Interviewer: What surface does this 64-residue minibinder cover on YwqN, a putative bacterial NAD(P)H-dependent, FMN-containing oxidoreductase?

Target: MKQILFVNGSPNRQGHTAAMAKQLLAGRDYETLNLIDYKIYPLGQSFADDQFEVVIQKMLEADVLVMGSPVYWHSVTGQFRTLLDRIYDSPWKHRLGGKDLYFLFQGAAPSSAMLEAGNYTMRIFCRLFGLQYRGMATRMGEAEKLGTNL

Starting binder: SEFRDEDDEKITDEQLIYILQQFIYAYEQRGYLSDLAKFELRHAADIYYRRTGDDRILRFAESL

This is the structural model for those sequences.
């Protein structure tokens, strides 16, 4: 049985990002990790209540990662970006290898350049650490189509 | 660097310029980039150099 983790970068636990994850994962069991529920400090900050290790350990337990963010100010949310940056600087980055990754990235009217900038970041991130990048969904229909590849 | 991604050829010139602008703008606003962002900028700048012959952004990225 594959373990599936939805990493939700939206501040809305039940928003469009979560709805797209439900569509992609249609009928499958999965765990949800809402980044808004965790304290992950930016690079260069060190505090005892930092929860990055809790988040990365949950990611390491999964076989499939569905990572989602709304388009906020032309990019992923700050929490989502911070997570990627912290992983890159962590000792666990190469232990993500072999996992499948699906990216959810949506907004009201993002340009193709905004969407490709997000796709570029995730494609490079996956390539760097050996994750199998399965693609980006920006709409419910694309999420449904990507889900057929599970 | 010799890092290669077959999907790099699918990035349009307009998208590539936007990607470069986003990282440069982030640097100008904050005074730094994360190590992941530095890699992304350098990789995108290398693509731009290979397409145009213009290495100014790549030299900037290498200076960070």
């Amino acid at each position: 049985m594959k373990q599936i983790l939805f990493v939700n970068g939206s501040p809305n636990r039940q928003g469009h990002t979560a709805a797209m994850a439900k569509q992609l994962l249609a009928g499958r069991d999965y765990e949800t990790l809402n980044l808004i529920d965790y304290k992950i400090y930016p690079l260069g900050q060190s505090f005892a209540d930092d929860q990055f290790e809790v988040v990365i350990q949950k990611m390491l337990e999964a076989d499939v990662l569905v990572m989602g963010s709304p388009v906020y100010w032309h990019s992923v949310t700050g929490q989502f970006r911070t997570l990627l940056d912290r992983i890159y600087d962590s000792p666990w980055k190469h232990r993500l290898g072999g996992k499948d990754l699906y990216f959810l990235f949506q907004g009201a009217a993002p340009s193709s350049a905004m969407l490709e900038a997000g796709n570029y970041t995730m494609r490079i991130f996956c390539r760097l650490f050996g994750l199998q990048y399965r693609g980006m969904a920006t709409r419910m229909g694309e999420a449904e189509k990507l889900g057929t590849n599970l | 660097s010799e890092f290669r991604d077959e999907d790099d050829e699918k990035i349009t010139d307009e998208q590539l310029i936007y990607i470069l602008q986003q990282f440069i703008y982030a640097y100008e606003q904050r005074g730094y980039l994360s190590d992941l962002a530095k890699f992304e900028l350098r990789h995108a700048a290398d693509i731009y150099y290979r397409r145009t012959g213009d290495d100014r952004i790549l030299r900037f990225a290498e200076s960070l």

Designer: A mostly helical face, where the target's Leu84, Tyr88, Tyr120, Ile124 and Leu128 lie among charged side chains. All structures and binding outcomes here are computed, not measured.

Interviewer: The first step is D35N. The binder's Asp35 rests against target Tyr88, near Asp89. Better binder, worse or equivalent?

Designer: Better, as predicted, so it becomes the parent, the design we build on. Asn35 keeps the Tyr88 contact and hydrogen-bonds to Asp89, probably replacing repulsion between acids with attraction.

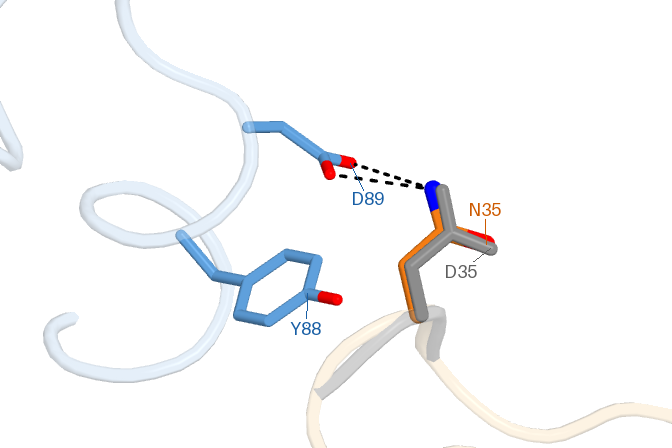
D35N beside target Tyr88 and Asp89, with the old side chain gray, the new orange and target residues blue. The close-ups each come from a single predicted structure, whose polar contacts are dashed; the description keeps to bonds found in a majority of the models.

Interviewer: The binder's Phe39 touches target Ile124 and Leu128. How does F39Y affect binding strength?

Designer: Predicted strength decreases, so the parent stays. Tyr39 keeps both contacts, but binder Phe3 loses target Leu128. A hydroxyl may suit this greasy patch poorly.

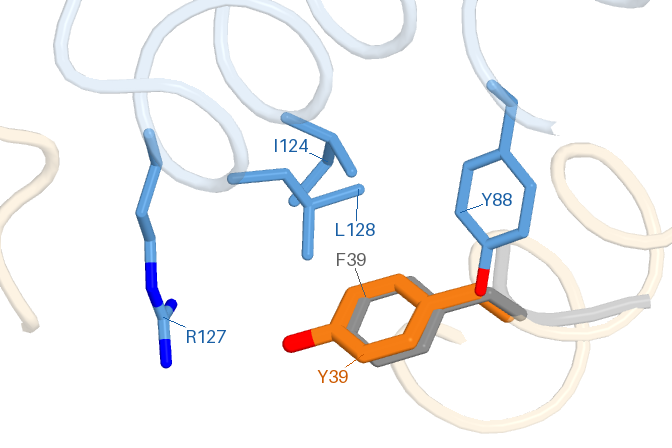
F39Y with target Tyr88, Ile124, Arg127 and Leu128.

Interviewer: Binder Tyr18 covers target Ala113, Met114 and Ala117, and binder Ala44 has a backbone hydrogen bond with target Tyr120. Would Y18D with A44L lose grip?

Designer: Yes, the modelled grip would loosen greatly, leaving no reliable pose. Charge on a nonpolar patch or crowding by leucine could be responsible.

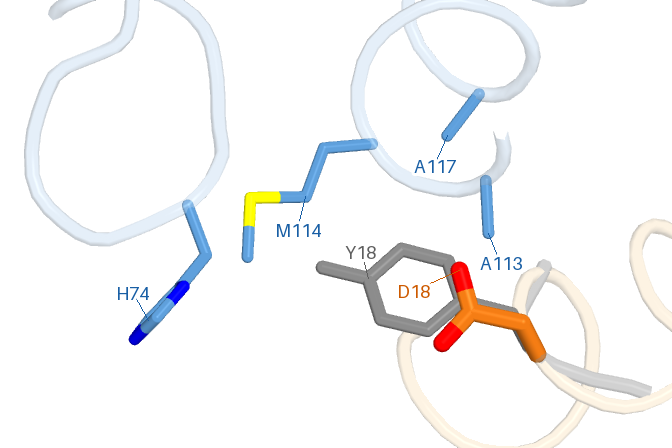
Y18D laid onto the parent's pose, near target Ala113, Met114 and Ala117.

Interviewer: Binder Arg4 has a backbone hydrogen bond with target Arg127, and binder Asp7 touches target Arg123. Is R4A with D7E an improvement?

Designer: Yes, a predicted improvement, and the new parent. Ala4 only grazes Arg127, while Glu7 still touches Arg123. Arg127 now has a backbone hydrogen bond with binder Phe3 and a salt bridge with binder Asp5. Removing positive charge near these arginines may help, though neither mutation is tested alone.

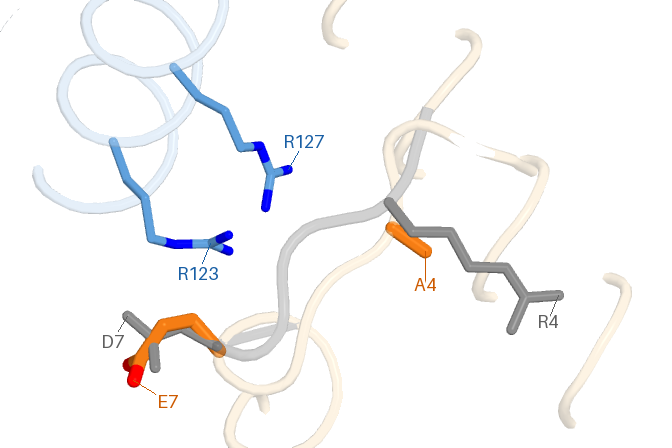
R4A and D7E with target Arg123 and Arg127.

Interviewer: Besides that hydrogen bond, binder Phe3 lies against target Ile124, Arg127 and Leu128. How does F3K alter the interaction?

Designer: The computed interaction is diminished. Lys3 finds no stable partner, and binder Asp5 loses its salt bridges, although Ala4 settles against target Arg127. The ring probably anchors this loop.

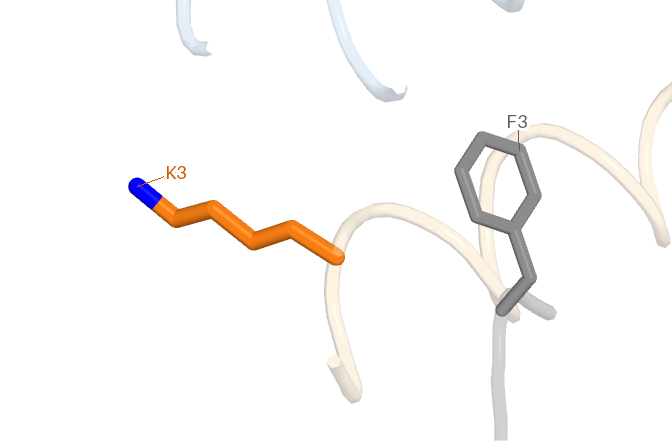
F3K, with the parent laid onto the new pose.

Interviewer: Binder Ala4 grazes target Arg127, and binder Leu36 sits on target Leu84 and Tyr88. How do you rate A4I with L36S?

Designer: A far worse binder in the prediction, with no dependable placement. Serine may leave a hydrophobic gap, but isoleucine could contribute too.

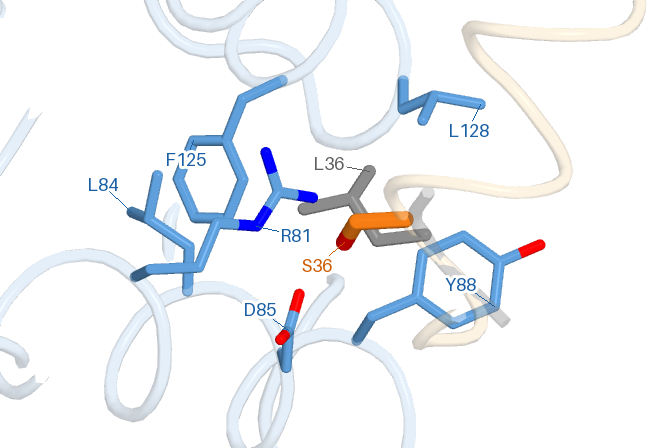
L36S laid onto the parent's pose, near target Leu84, Tyr88 and Phe125.

Interviewer: What impact does L36M alone have, changing that same leucine?

Designer: Predicted strength is essentially unaffected, and the parent keeps leucine. Methionine retains target Leu84 and Tyr88 and reaches Phe125, so an extra contact need not bring a gain.

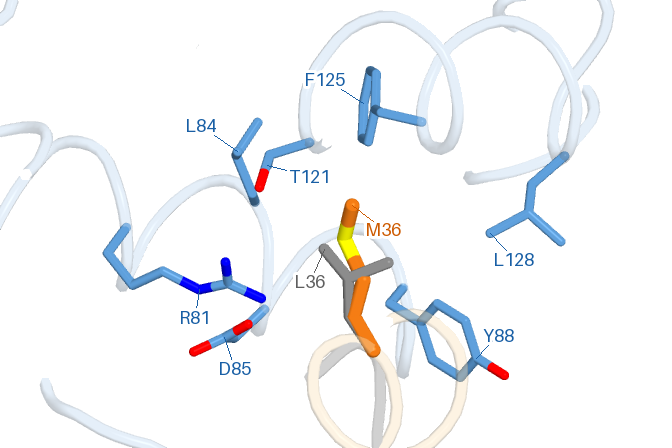
L36M with target Leu84, Tyr88 and Phe125.

Interviewer: Binder Asp5 pairs with target Arg123 and Arg127, while binder Gln15 touches target Ala113 and Glu116. Would D5E with Q15E loosen the hold?

Designer: Yes, the predicted hold would weaken sharply, and no clear pose emerges. Glu15 may repel target Glu116, or the longer acid at position 5 may misalign the salt bridges.

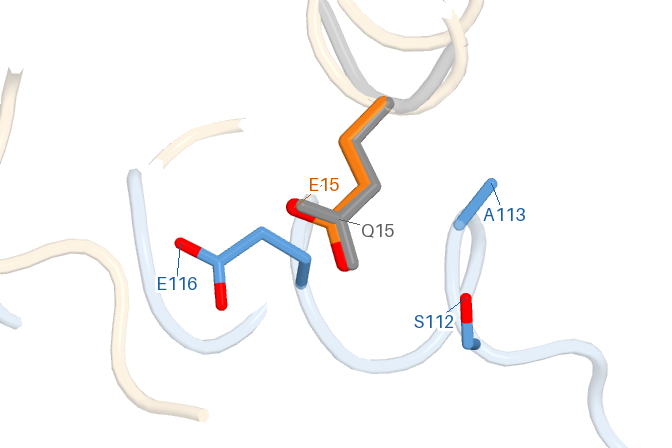
Q15E laid onto the parent's pose, near target Ser112, Ala113 and Glu116.

Interviewer: Binder Phe23 skims target Arg81, Tyr120 and Thr121, and binder Ser34 hydrogen-bonds to target Asp85. Does F23P with S34L improve binding?

Designer: No, a large predicted regression. Pro23 makes no lasting contact, and Leu34 touches Asp85 without the hydrogen bond. That loss could matter, as could proline distorting the binder's second helix.

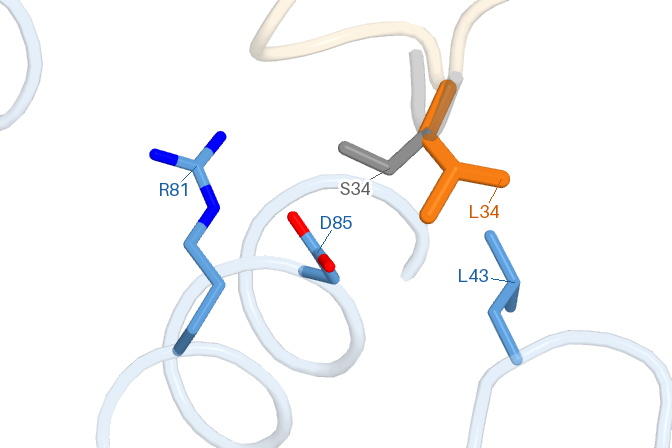
S34L with target Leu43, Arg81 and Asp85.

Interviewer: Back to binder Phe3, on target Ile124, Arg127 and Leu128. What does F3R do to the interaction?

Designer: It diminishes it in the model. Arginine, like lysine, finds no settled contact, suggesting that a positive side chain cannot replace the ring here.

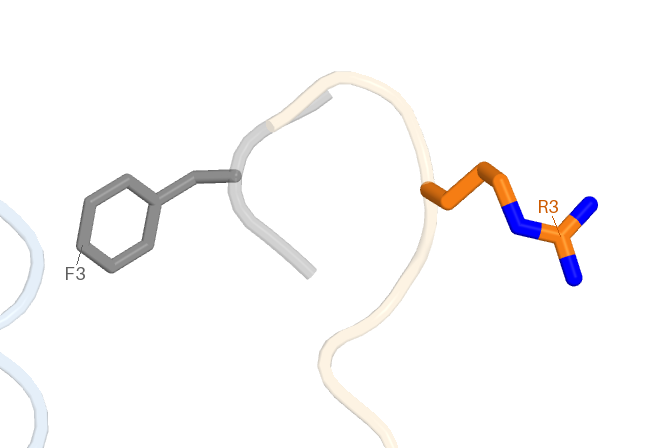
F3R, with the parent laid onto the new pose.

Interviewer: Binder Glu7 touches target Arg123. Binder Glu40 forms a salt bridge with target Arg81 and hydrogen bonds with Tyr120 and Thr121. Is E7Q with E40V better, worse or equivalent?

Designer: Far worse, by prediction. Gln7 still touches Arg123, and Val40 meets target Tyr120 and Ile124. Neighbors gain contacts, but these seemingly cannot offset losing the charges and Glu40's polar bonds.

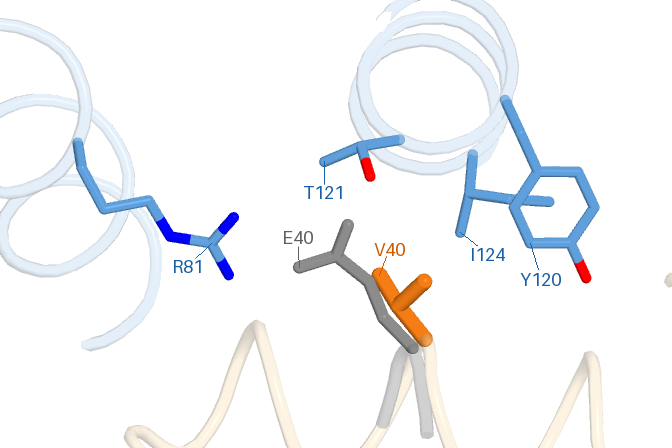
E40V with target Arg81, Tyr120, Thr121 and Ile124.

Interviewer: Binder Ile11 leans on target Tyr120. What is the impact of I11F?

Designer: Computed binding strength drops steeply. Phe11 keeps Tyr120 and adds target Glu116, so the contacts don't explain it. The ring may be too bulky.

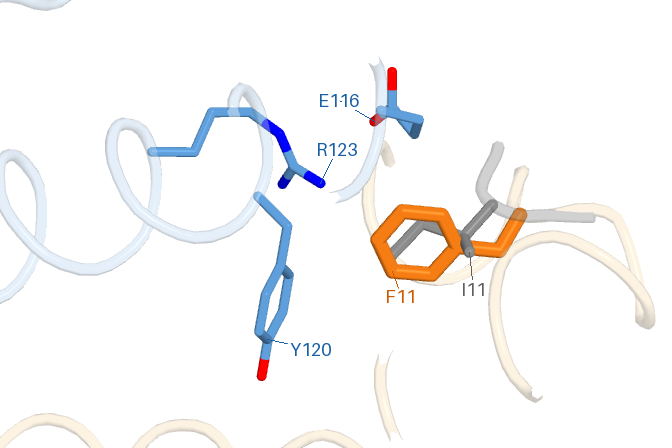
I11F with target Glu116, Tyr120 and Arg123.

Interviewer: This step combines F3K with D8E. Binder Phe3 covers the patch around target Leu128, and binder Asp8 pairs with target Arg123. Would the variant lose grip?

Designer: Yes, its expected grip would loosen greatly. Lys3 is unanchored, Glu8 switches to target Arg127, and binder Asp5 loses its salt bridges. Since F3K alone costs less, D8E probably adds harm.

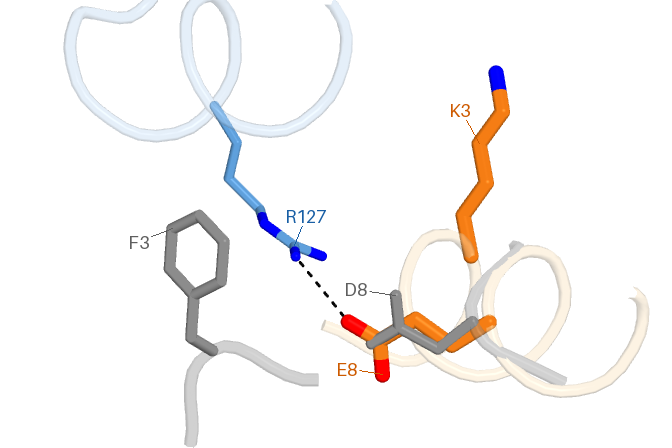
F3K and D8E near target Arg127, with the parent laid onto the new pose.

Interviewer: Binder Tyr18 covers target Ala113, Met114 and Ala117, and binder Ile19 touches target Ala117 and Tyr120. Is Y18A with I19L an improvement?

Designer: No, a predicted regression. Leu19 preserves isoleucine's contacts, while Ala18 scarcely reaches Ala113, which binder Gln15 also loses. The missing ring is a plausible cause, though the mutations aren't separated.

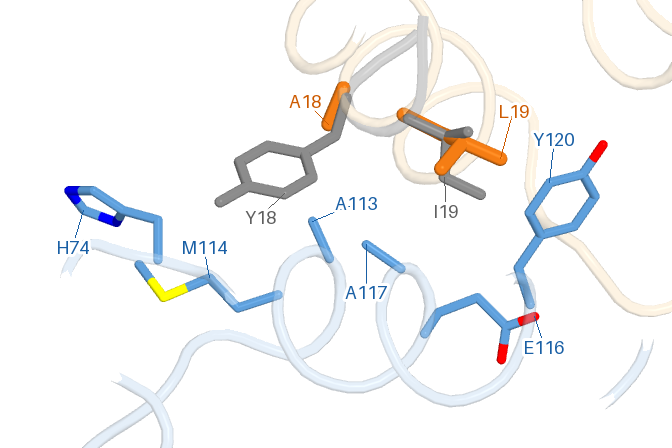
Y18A and I19L with target Ala113, Met114, Ala117 and Tyr120.

Interviewer: Binder Glu7 meets target Arg123, and binder Leu36 meets target Leu84 and Tyr88. How does E7Q with L36Q alter the interaction?

Designer: The modelled interaction is greatly diminished, with no trustworthy pose. Alongside serine and methionine, this suggests position 36 needs a nonpolar side chain, although both polar replacements come with another mutation.

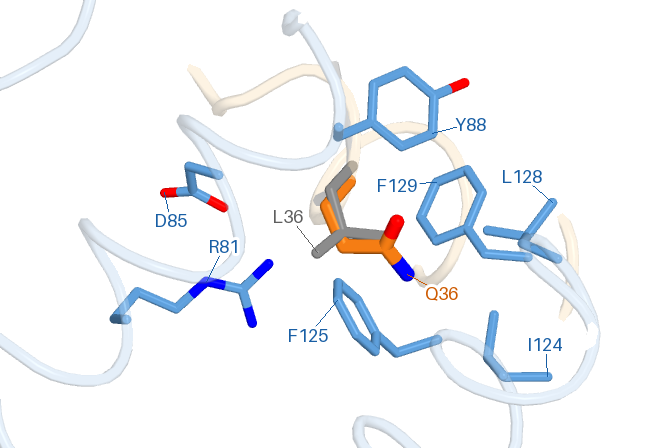
L36Q laid onto the parent's pose, near target Tyr88, Phe125 and Leu128.

Interviewer: Evaluate E40M, which replaces the glutamate bonded to target Arg81, Tyr120 and Thr121.

Designer: A worse binder, as computed. Met40 keeps the backbone hydrogen bond with Tyr120 and adds packing against target Ile124 and Phe125. That apparently cannot repay the lost Arg81 salt bridge and Thr121 hydrogen bond.

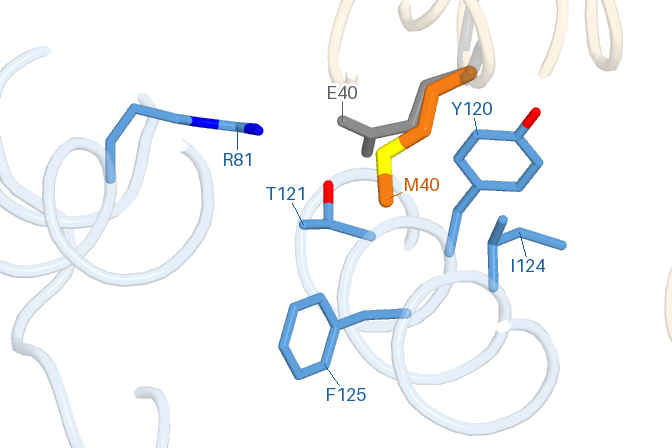
E40M with target Arg81, Tyr120, Thr121, Ile124 and Phe125.

Interviewer: Binder Asp5 pairs with target Arg123 and Arg127, and binder Tyr18 covers the patch around target Met114. How does D5L with Y18R affect binding strength?

Designer: Predicted strength falls sharply, and the placement is uncertain. Leucine cannot form salt bridges, and arginine brings charge to a nonpolar patch. Either could account for it.

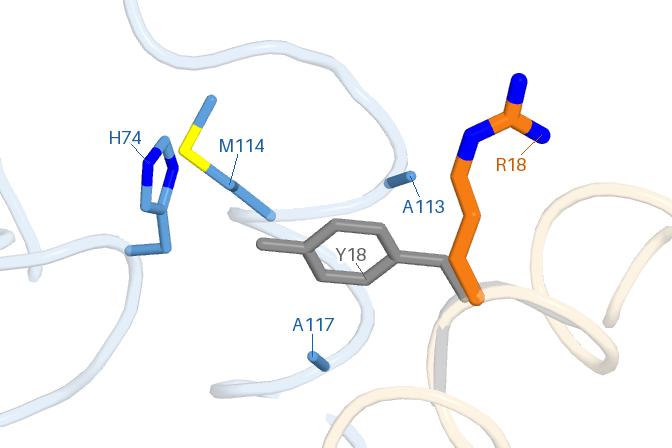
Y18R laid onto the parent's pose, near target His74, Ala113, Met114 and Ala117.

Interviewer: Which design comes out best?

Designer: The parent carrying D35N, R4A and D7E. It is predicted to bind far better than the start, with a confidently modelled interface.

Final binder: SEFADEEDEKITDEQLIYILQQFIYAYEQRGYLSNLAKFELRHAADIYYRRTGDDRILRFAESL

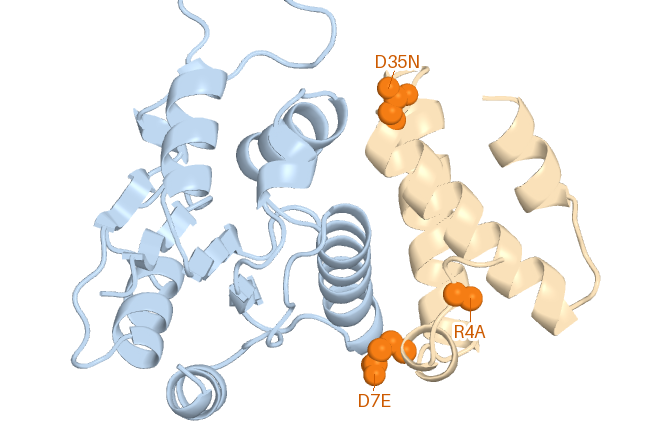
The final complex, with the target pale blue, the binder pale orange and the R4A, D7E and D35N side chains as orange spheres.

Interviewer: What does this target want from a binder?

Designer: The predictions favor well-fitted hydrophobic side chains on the binder: phenylalanine at 3 and 39, isoleucine at 11, tyrosine at 18 beside Ile19, and leucine or methionine at 36.

They also favor matched polar partners. Binder Asp5 and Asp8 serve the target's Arg123 and Arg127 patch, with Ala4 and Glu7 preferred as a pair. Binder Glu40 engages target Arg81 and Thr121, while the binder's neutral Ser34 and Asn35 hydrogen-bond to target Asp85 and Asp89.

They argue against like charges facing each other, polar groups on the greasy patches, extra bulk at 11, proline within a helix, and trading Glu40's polar bonds for more packing.